Side-chain swaps in a minibinder against a putative invertase inhibitor

The target is a putative invertase inhibitor from Telopea speciosissima.

Target sequence: MELIIENATKIGSRIKELWTDKKYGRDAKHVLQVCDEVYSNAVVDTIQAIDEFKSKDYFVASTLVDSVQTDATTCEDEFEEAGLKSPLTIEDNYFYQLTSIAITITEIVL

Starting binder sequence: PDLAARARRLFPEGSALRRVLLEILDRYPGNESARRAADFIINRGAKGGSPAYPKQAEKIAERLLARLAR

Co-folded model of the target and the binder:
């Protein structure tokens, strides 16, 4: 769980760096704003998922981890829908892999 | 609160998100953790400002239903 928070925070920082890069136009910056928002949700949702695991509310906890995983695919999908090449594909794919590990662990306790 | 009424109010008739949420609530009424998960999904799907949230909520709801059906 801590690796997920760390990586979501690093991706948020990466997005803010890309936001200031002049090579990205208005449409790309709009998608980057969506990506920043979903990764900020990922931090909040992961913190809640940890608490829900402690409370043994495993369907809630697994749903929160699913939400965290879909943040990566949401970011990639928004670039695709805008007809833009994602500058975050490597980061989004790695985040997806981290959350897949968390999902596998979650399914053991269900 | 009546989560089924909220899902009907917040999400369009015929949407996959509304259908899956109503199925979860109808099939698993005694599962409190599932009901809390459905509450989260409803709130996330109704979050304003982006069309990405209903799409995200739909994916999450399908995953929850699949887990409950195991």
């Amino acid at each position: 769980m801590e690796l997920i928070i760390e990586n979501a925070t690093k991706i948020g920082s990466r997005i803010k760096e890309l936001w200031t890069d002049k090579k990205y136009g208005r449409d790309a910056k709009h998608v980057l704003q969506v990506c920043d928002e979903v990764y900020s949700n990922a931090v909040v949702d992961t913190i809640q998922a940890i608490d829900e695991f402690k409370s043994k509310d495993y369907f809630v906890a697994s749903t929160l981890v699913d939400s965290v995983q879909t943040d990566a695919t949401t970011c990639e999908d928004e670039f695709e829908e805008a007809g833009l090449k994602s500058p975050l594909t490597i980061e989004d794919n790695y985040f997806y892999q981290l959350t897949s590990i968390a999902i596998t662990i979650t399914e053991i306790v269900l | 609160p009546d989560l089924a009424a909220r899902a009907r109010r917040l999400f369009p008739e015929g949407s996959a998100l509304r259908r899956v949420l109503l199925e979860i609530l109808d099939r698993y009424p005694g599962n409190e953790s599932a009901r809390r998960a459905a509450d989260f999904i409803i709130n996330r799907g109704a979050k304003g400002g982006s069309p990405a949230y209903p799409k995200q909520a739909e994916k999450i709801a399908e995953r929850l239903l699949a887990r409950l059906a195991r």

All structures and outcomes here were predicted by a model, and none was checked by experiment.

The first step applied A37S/S50Y/L64I/L68F to the starting binder, the initial parent. Binder Ala37, in helix 3, lay against target Val60 and Thr63, while loop residue Ser50 grazed target Val34. Binder Leu64 and Leu68, in helix 4, rested on target Phe59. These swaps sharply lowered predicted affinity. The model could not place the variant reliably, leaving no new contacts to read. Disturbed nonpolar packing was a plausible cause, but no single swap could be blamed.

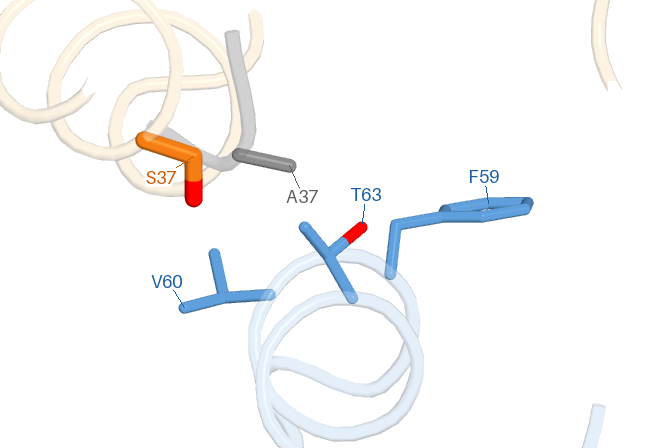
A37S near target Phe59, Val60 and Thr63, with the variant overlaid on the earlier pose; close-ups show old side chains in gray, new ones in orange and target residues in blue. Each close-up shows one of several predicted models, with close polar atoms joined by dashes; the text follows the consensus of the predictions, so the two can differ.

Next came K55L/I60Y/R63H/R70E. In binder helix 4, Lys55 paired with target Glu81, Ile60 nestled against target Thr63, Asp66 and Ser67, and Arg63 engaged target Asp66 and Gln69. The binder's terminal Arg70 paired with target Glu107. Predicted affinity was far lower than the parent's. No trustworthy pose emerged. Stripping positive charge from a binder facing acidic residues probably hurt, and tyrosine may have crowded position 60.

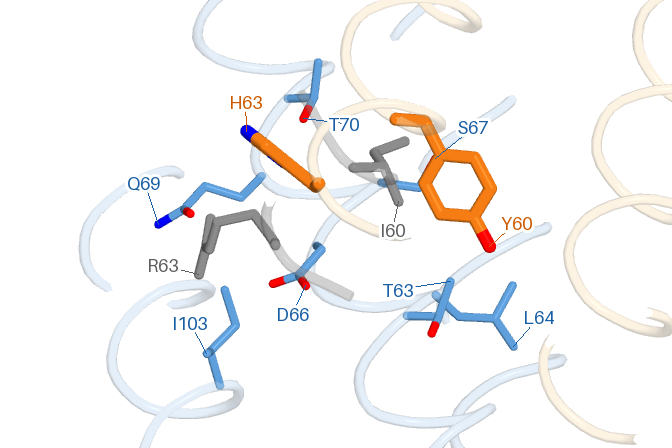
I60Y and R63H among target residues including Thr63, Asp66, Ser67 and Gln69.

I60A/L68A trimmed the binder side chains that met target Thr63, Asp66 and Ser67, and target Phe59, respectively. Judged against the parent, the modelled hold was much looser. Again the binder's placement was uncertain. Alanine offers only a methyl group, so the swaps likely left gaps in the packing.

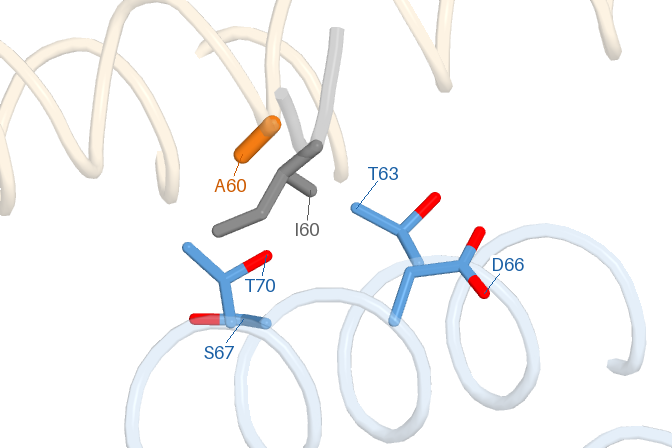
I60A beside target Thr63, Asp66, Ser67 and Thr70.

S50L/E62R changed the binder loop serine that grazed target Val34 and a helix 4 glutamate with no lasting target contact. Per the model, binding moved upward, and the variant became the parent. Leu50 settled against target Val34 and Glu37, while Arg62 made no stable contact. Elsewhere, binder Gln56 traded its hydrogen bond to target Ser67 for one to Thr74, and binder Lys59 let go of target Asp77. Leucine's added packing may have helped, as may the more positive charge near an acidic target.

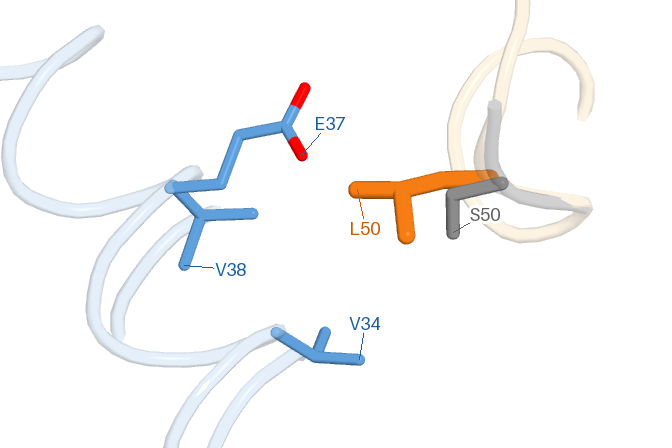
S50L beside target Val34, Glu37 and Val38.

The next step was E23R/A38V/P54V/K59F. Binder Glu23, Ala38 and Pro54, in helices 2, 3 and 4, had no persistent target contacts, whereas Lys59 in helix 4 leaned on target Thr70. The swaps raised predicted affinity and were carried forward. The binder's new Phe59 still lay on target Thr70, the other new residues stayed clear, and binder Lys55 gained a salt bridge to target Asp77. An aromatic ring may cover threonine's methyl group better, though charge or folding effects could also explain the gain.

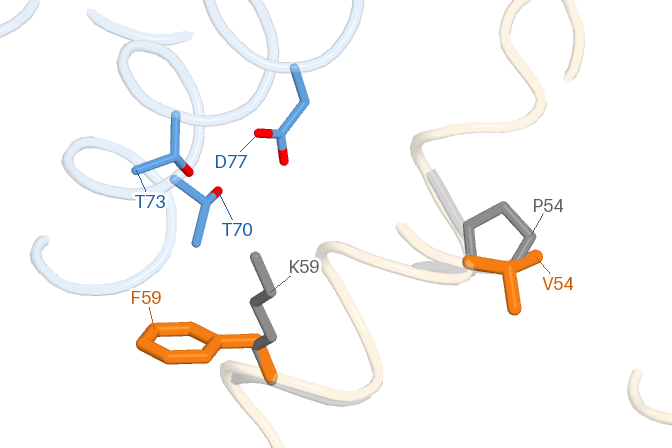
K59F and P54V with target Thr70, Thr73 and Asp77.

In S33L/L50Y, the outgoing binder Ser33, in helix 3, had hydrogen-bonded to the backbone of target Phe59 and Val60, and Leu50 had covered target Val34 and Glu37. Predicted affinity came out far below the parent's. Tyr50 kept that packing and added a hydrogen bond to target Glu37. Leu33 touched target Asp57 and Phe59, but the backbone bonds vanished. Since leucine has no hydroxyl to make them, position 33 was the likelier culprit.

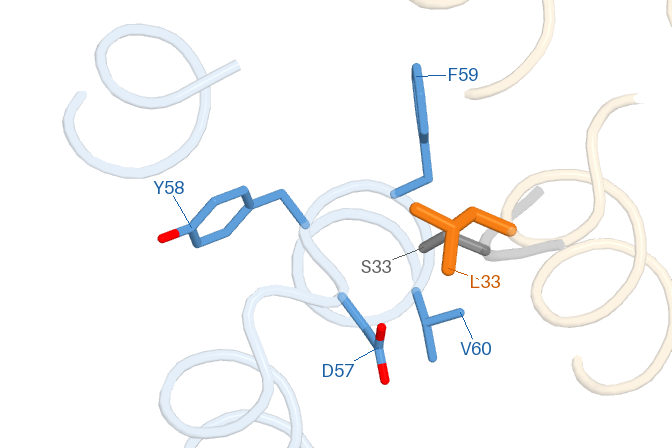
S33L beside target Asp57, Tyr58, Phe59 and Val60.

P1Q/V20T altered the binder's first residue and a helix 2 valine, neither in regular contact with the target. Compared with the parent, the computed hold was firmer, making this the new parent. Neither replacement engaged the target, although binder Ser33 gained a hydrogen bond to the backbone of target Asp57. The contacts did not explain how these swaps helped.

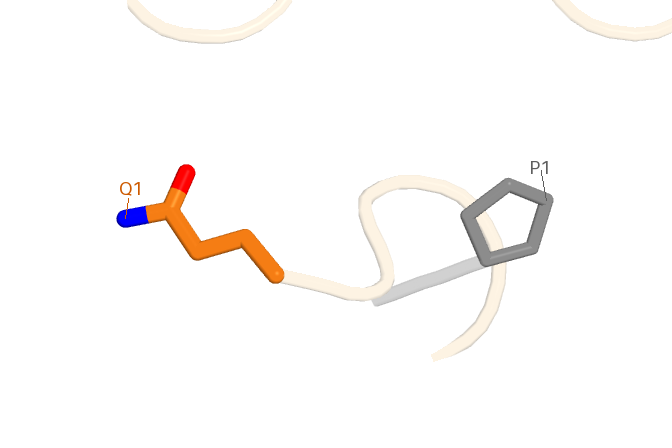
P1Q, with the old binder overlaid on the new pose and no target residue near enough to draw.

R36M/F40L acted on binder helix 3. Arg36 had formed salt bridges with target Glu52 and Asp57 and touched Val60, while Phe40 had spanned target Asp45, Thr63, Leu64 and Ser67. Modelled binding moved steeply downward. Met36 retained only target Val60, Leu40 reached only target Leu64, and binder Ser33 lost part of its backbone bonding. Losing the charge and losing the broad ring probably both mattered.

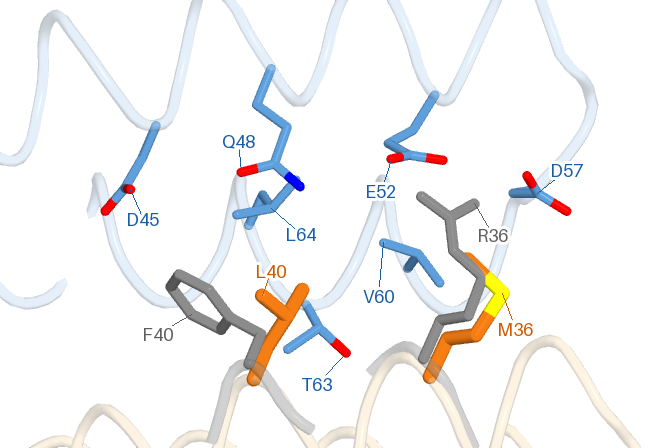
F40L and R36M among target residues including Asp45, Glu52, Asp57, Val60 and Leu64.

F40V/A52M replaced the same ring, along with binder Ala52 in helix 4, which skimmed target Thr74 and Glu78. The pair lowered predicted affinity. Val40 only brushed target Val60, Thr63 and Leu64, while Met52 found packing against target Val34 and Thr74. Valine seemed too short for its site, and methionine's new contacts may have softened the loss.

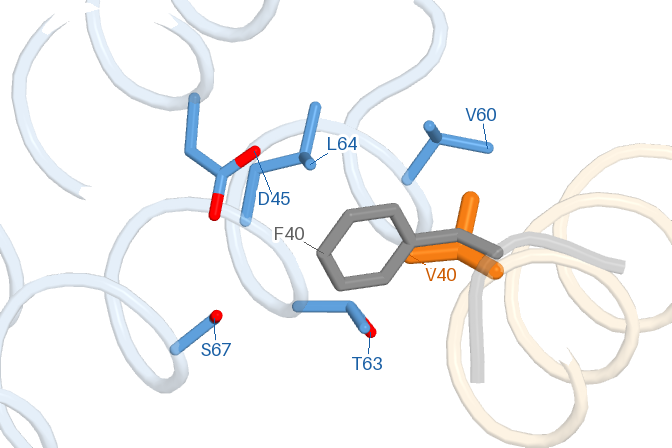
F40V with target Asp45, Val60, Thr63, Leu64 and Ser67.

F40L/Y53H swapped binder Phe40 together with Tyr53, a helix 4 residue hydrogen-bonded to target Glu37 and Asn41. Predicted affinity was much lower than the parent's. Leu40 again reached only target Leu64. His53 kept the bond to target Asn41 but merely rested against Glu37, which paired with binder Lys47 instead. The recurring loss of packing pointed toward position 40, though histidine may have contributed.

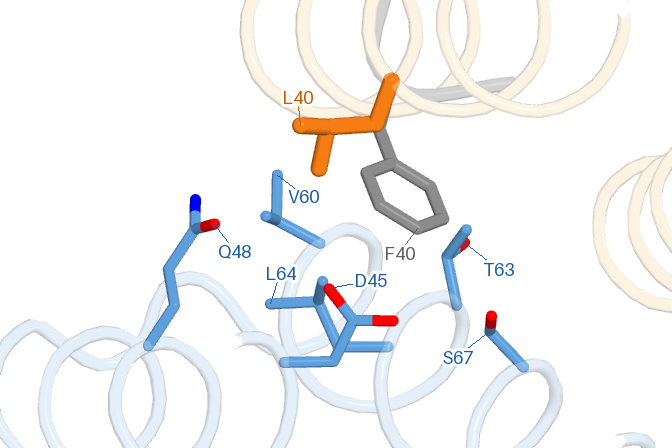
F40L with target Asp45, Gln48, Val60, Thr63, Leu64 and Ser67.

Then came N31R/A34G/A37M/L64A. Binder Asn31, in a loop, and Leu64 sat against target Phe59, which binder Ala34 in helix 3 touched lightly. Binder Ala37 met target Val60 and Thr63. Against the parent, the expected hold was far looser. Arg31 and Gly34 made no lasting contact, binder Ala64 just grazed target Thr63, and Met37 lay on target Phe59 and Thr63. The enclosure around the target's ring had apparently opened up, and glycine may also have weakened the helix.

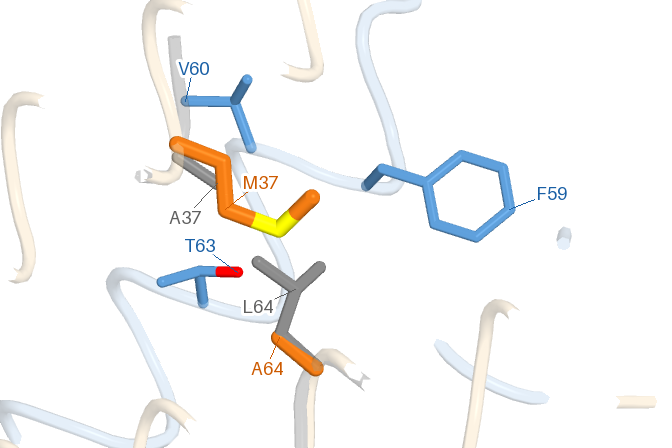
A37M and L64A near target Phe59, Val60 and Thr63.

L50R/R67H exchanged the binder leucine on target Val34 and Glu37, and Arg67 in helix 4. That arginine touched target Phe59 and Leu110, hydrogen-bonded to Ser62 and formed salt bridges with Asp66 and Glu107. Per the model, binding moved neither clearly up nor down, and the parent stayed. Arg50 paired with target Glu37. His67 lost the salt bridges but retained target Phe59, Ser62 and Leu110 and hydrogen-bonded to Glu107. The substitute contacts may have roughly repaid the losses.

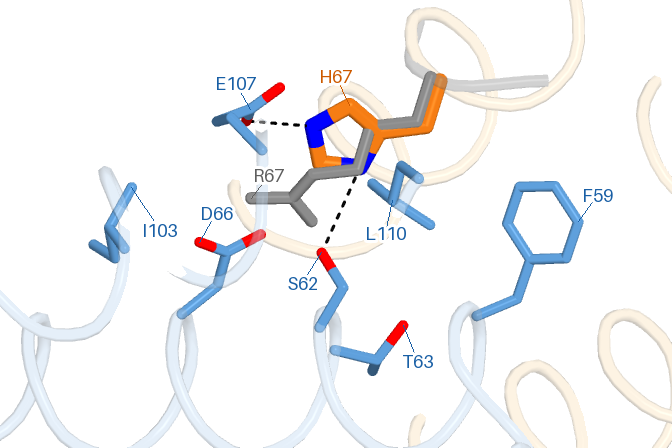
R67H among target residues including Phe59, Ser62, Asp66, Glu107 and Leu110.

F40L/A52V/R67Y/L68R revisited the binder's Phe40 ring, Ala52 near target Thr74, Arg67 between target Asp66 and Glu107, and Leu68 on target Phe59. Together they greatly reduced predicted affinity. Leu40 held only target Leu64, and Val52 met target Thr74. Tyr67 contacted target Glu107 and Leu110, but neither it nor Arg68 kept hold of target Phe59. Thinner packing at both positions likely compounded the loss of the Phe40 ring.

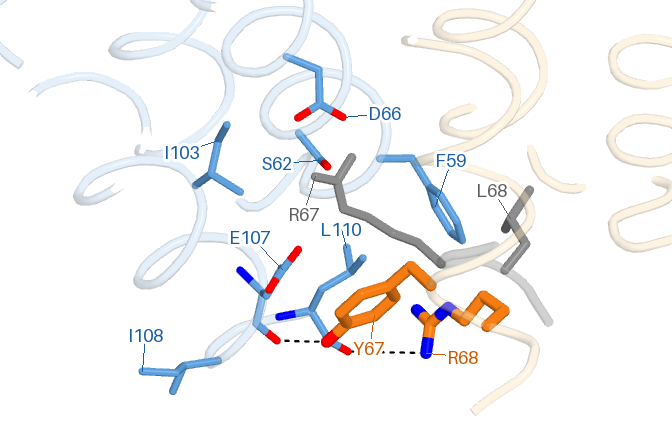
R67Y and L68R with target residues including Phe59, Asp66, Glu107 and Leu110.

R36Q/L68V changed the binder arginine paired with target Glu52 and Asp57, and the leucine on target Phe59. Predicted affinity fell far short of the parent's. Val68 still touched target Phe59 and Gln36 still touched target Val60, but the salt bridges were gone. Glutamine, like methionine earlier, is uncharged, suggesting that this site needed a positive charge, although the shorter valine could have shared the blame.

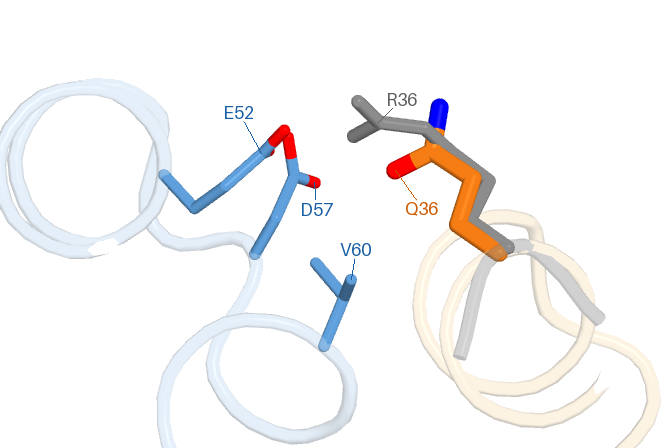
R36Q beside target Glu52, Asp57 and Val60.

F40I/Q56W replaced binder Phe40 and Gln56, a helix 4 residue hydrogen-bonded to target Thr70, Asp71 and Thr74. Relative to the parent, the modelled hold was much looser. Ile40 touched target Thr63 and Leu64 but missed Asp45 and Ser67. Trp56 lay on target Thr70 and Thr73 and bonded to Thr73 and Asp77 instead. These new contacts apparently could not make up for the missing phenylalanine and glutamine.

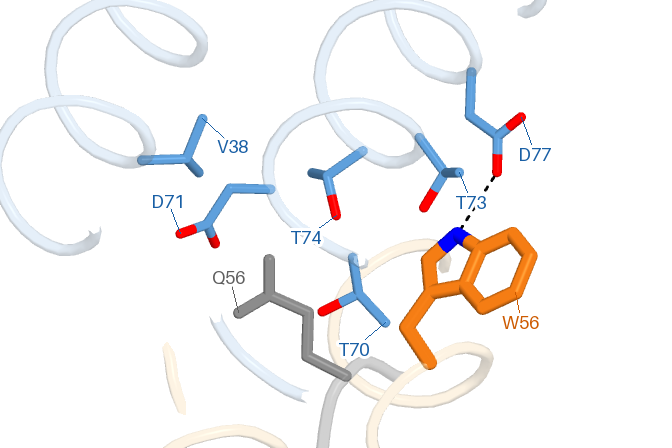
Q56W among target residues including Thr70, Asp71, Thr73, Thr74 and Asp77.

I60P/R70M removed the binder isoleucine on target Thr63, Asp66 and Ser67, and the arginine paired with target Glu107. Computed binding moved sharply downward. Pro60 kept target Asp66 and Ser67 but lost Thr63, and Met70 found no stable partner. Proline cannot donate a backbone hydrogen bond, so it probably strained helix 4, adding to the cost of the lost salt bridge.

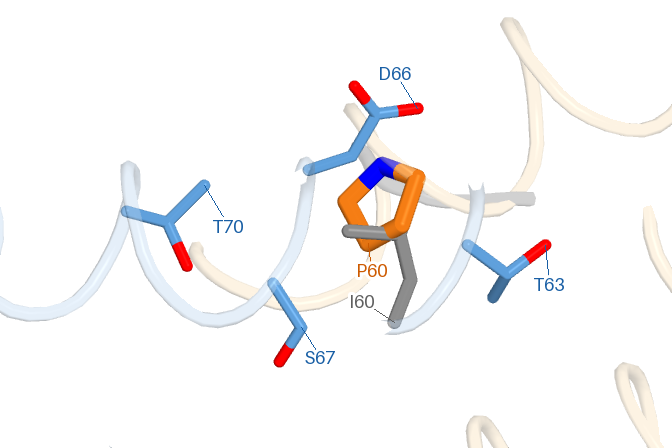
I60P beside target Thr63, Asp66, Ser67 and Thr70.

K47Q/L50R changed a binder loop in which Lys47 hydrogen-bonded to target Asn41 and Leu50 covered target Val34 and Glu37. The swaps left predicted affinity about unchanged, and the parent was retained. Gln47 only skimmed target Glu37 and Asn41, Arg50 again paired with Glu37, and binder Tyr53 gained packing on target Glu37 and Val38. This loop seemed able to trade one kind of contact for another.

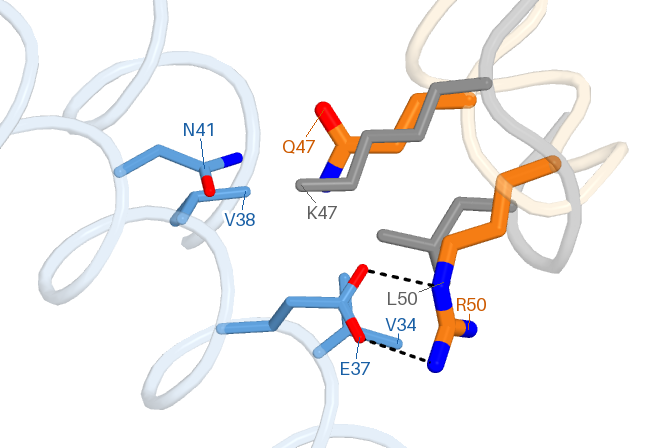
L50R and K47Q with target Val34, Glu37, Val38 and Asn41.

The best design overall carried P1Q/V20T/E23R/A38V/S50L/P54V/K59F/E62R. It was predicted to bind far better than the starting binder, with a confidently modelled interface.

Final binder sequence: QDLAARARRLFPEGSALRRTLLRILDRYPGNESARRAVDFIINRGAKGGLPAYVKQAEFIARRLLARLAR

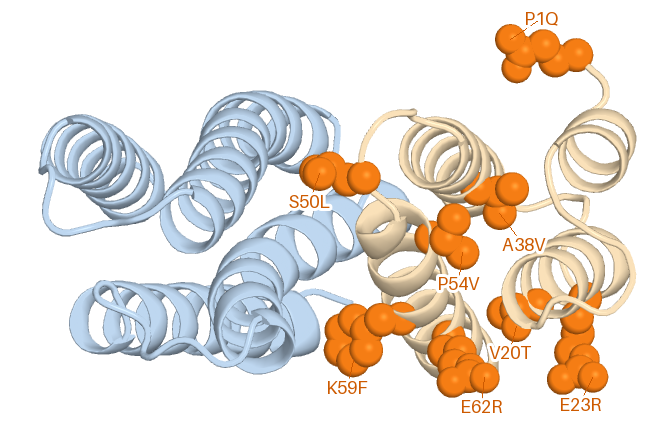
The final complex, with the target in pale blue, the binder in pale orange and side chains that differ from the start as orange spheres.

Because swaps always came in groups, each position's role remained an inference. The predictions favored an interface carried by binder helices 3 and 4. They favored the broad ring of Phe40 over target Asp45, Thr63, Leu64 and Ser67, a positive Arg36 facing target Glu52 and Asp57, and the small hydroxyl of Ser33 against the target backbone. They also favored nonpolar packing, with binder Ala37 and Ile60 against target Thr63, and binder Leu64 and Leu68 around target Phe59. Binder Tyr53 and Gln56 supplied hydrogen bonds worth keeping.

There was more latitude at binder position 50, where leucine or arginine served, and some at 47 and 67, which tolerated glutamine and histidine alongside Arg50. The predictions argued against smaller aliphatic residues at 40, neutral ones at 36, bulk at 33, proline within helix 4 at 60, and thinning the packing around target Phe59. Broadly, they favored keeping that close-fitting core and surrounding it with positive charge to meet the target's acidic residues.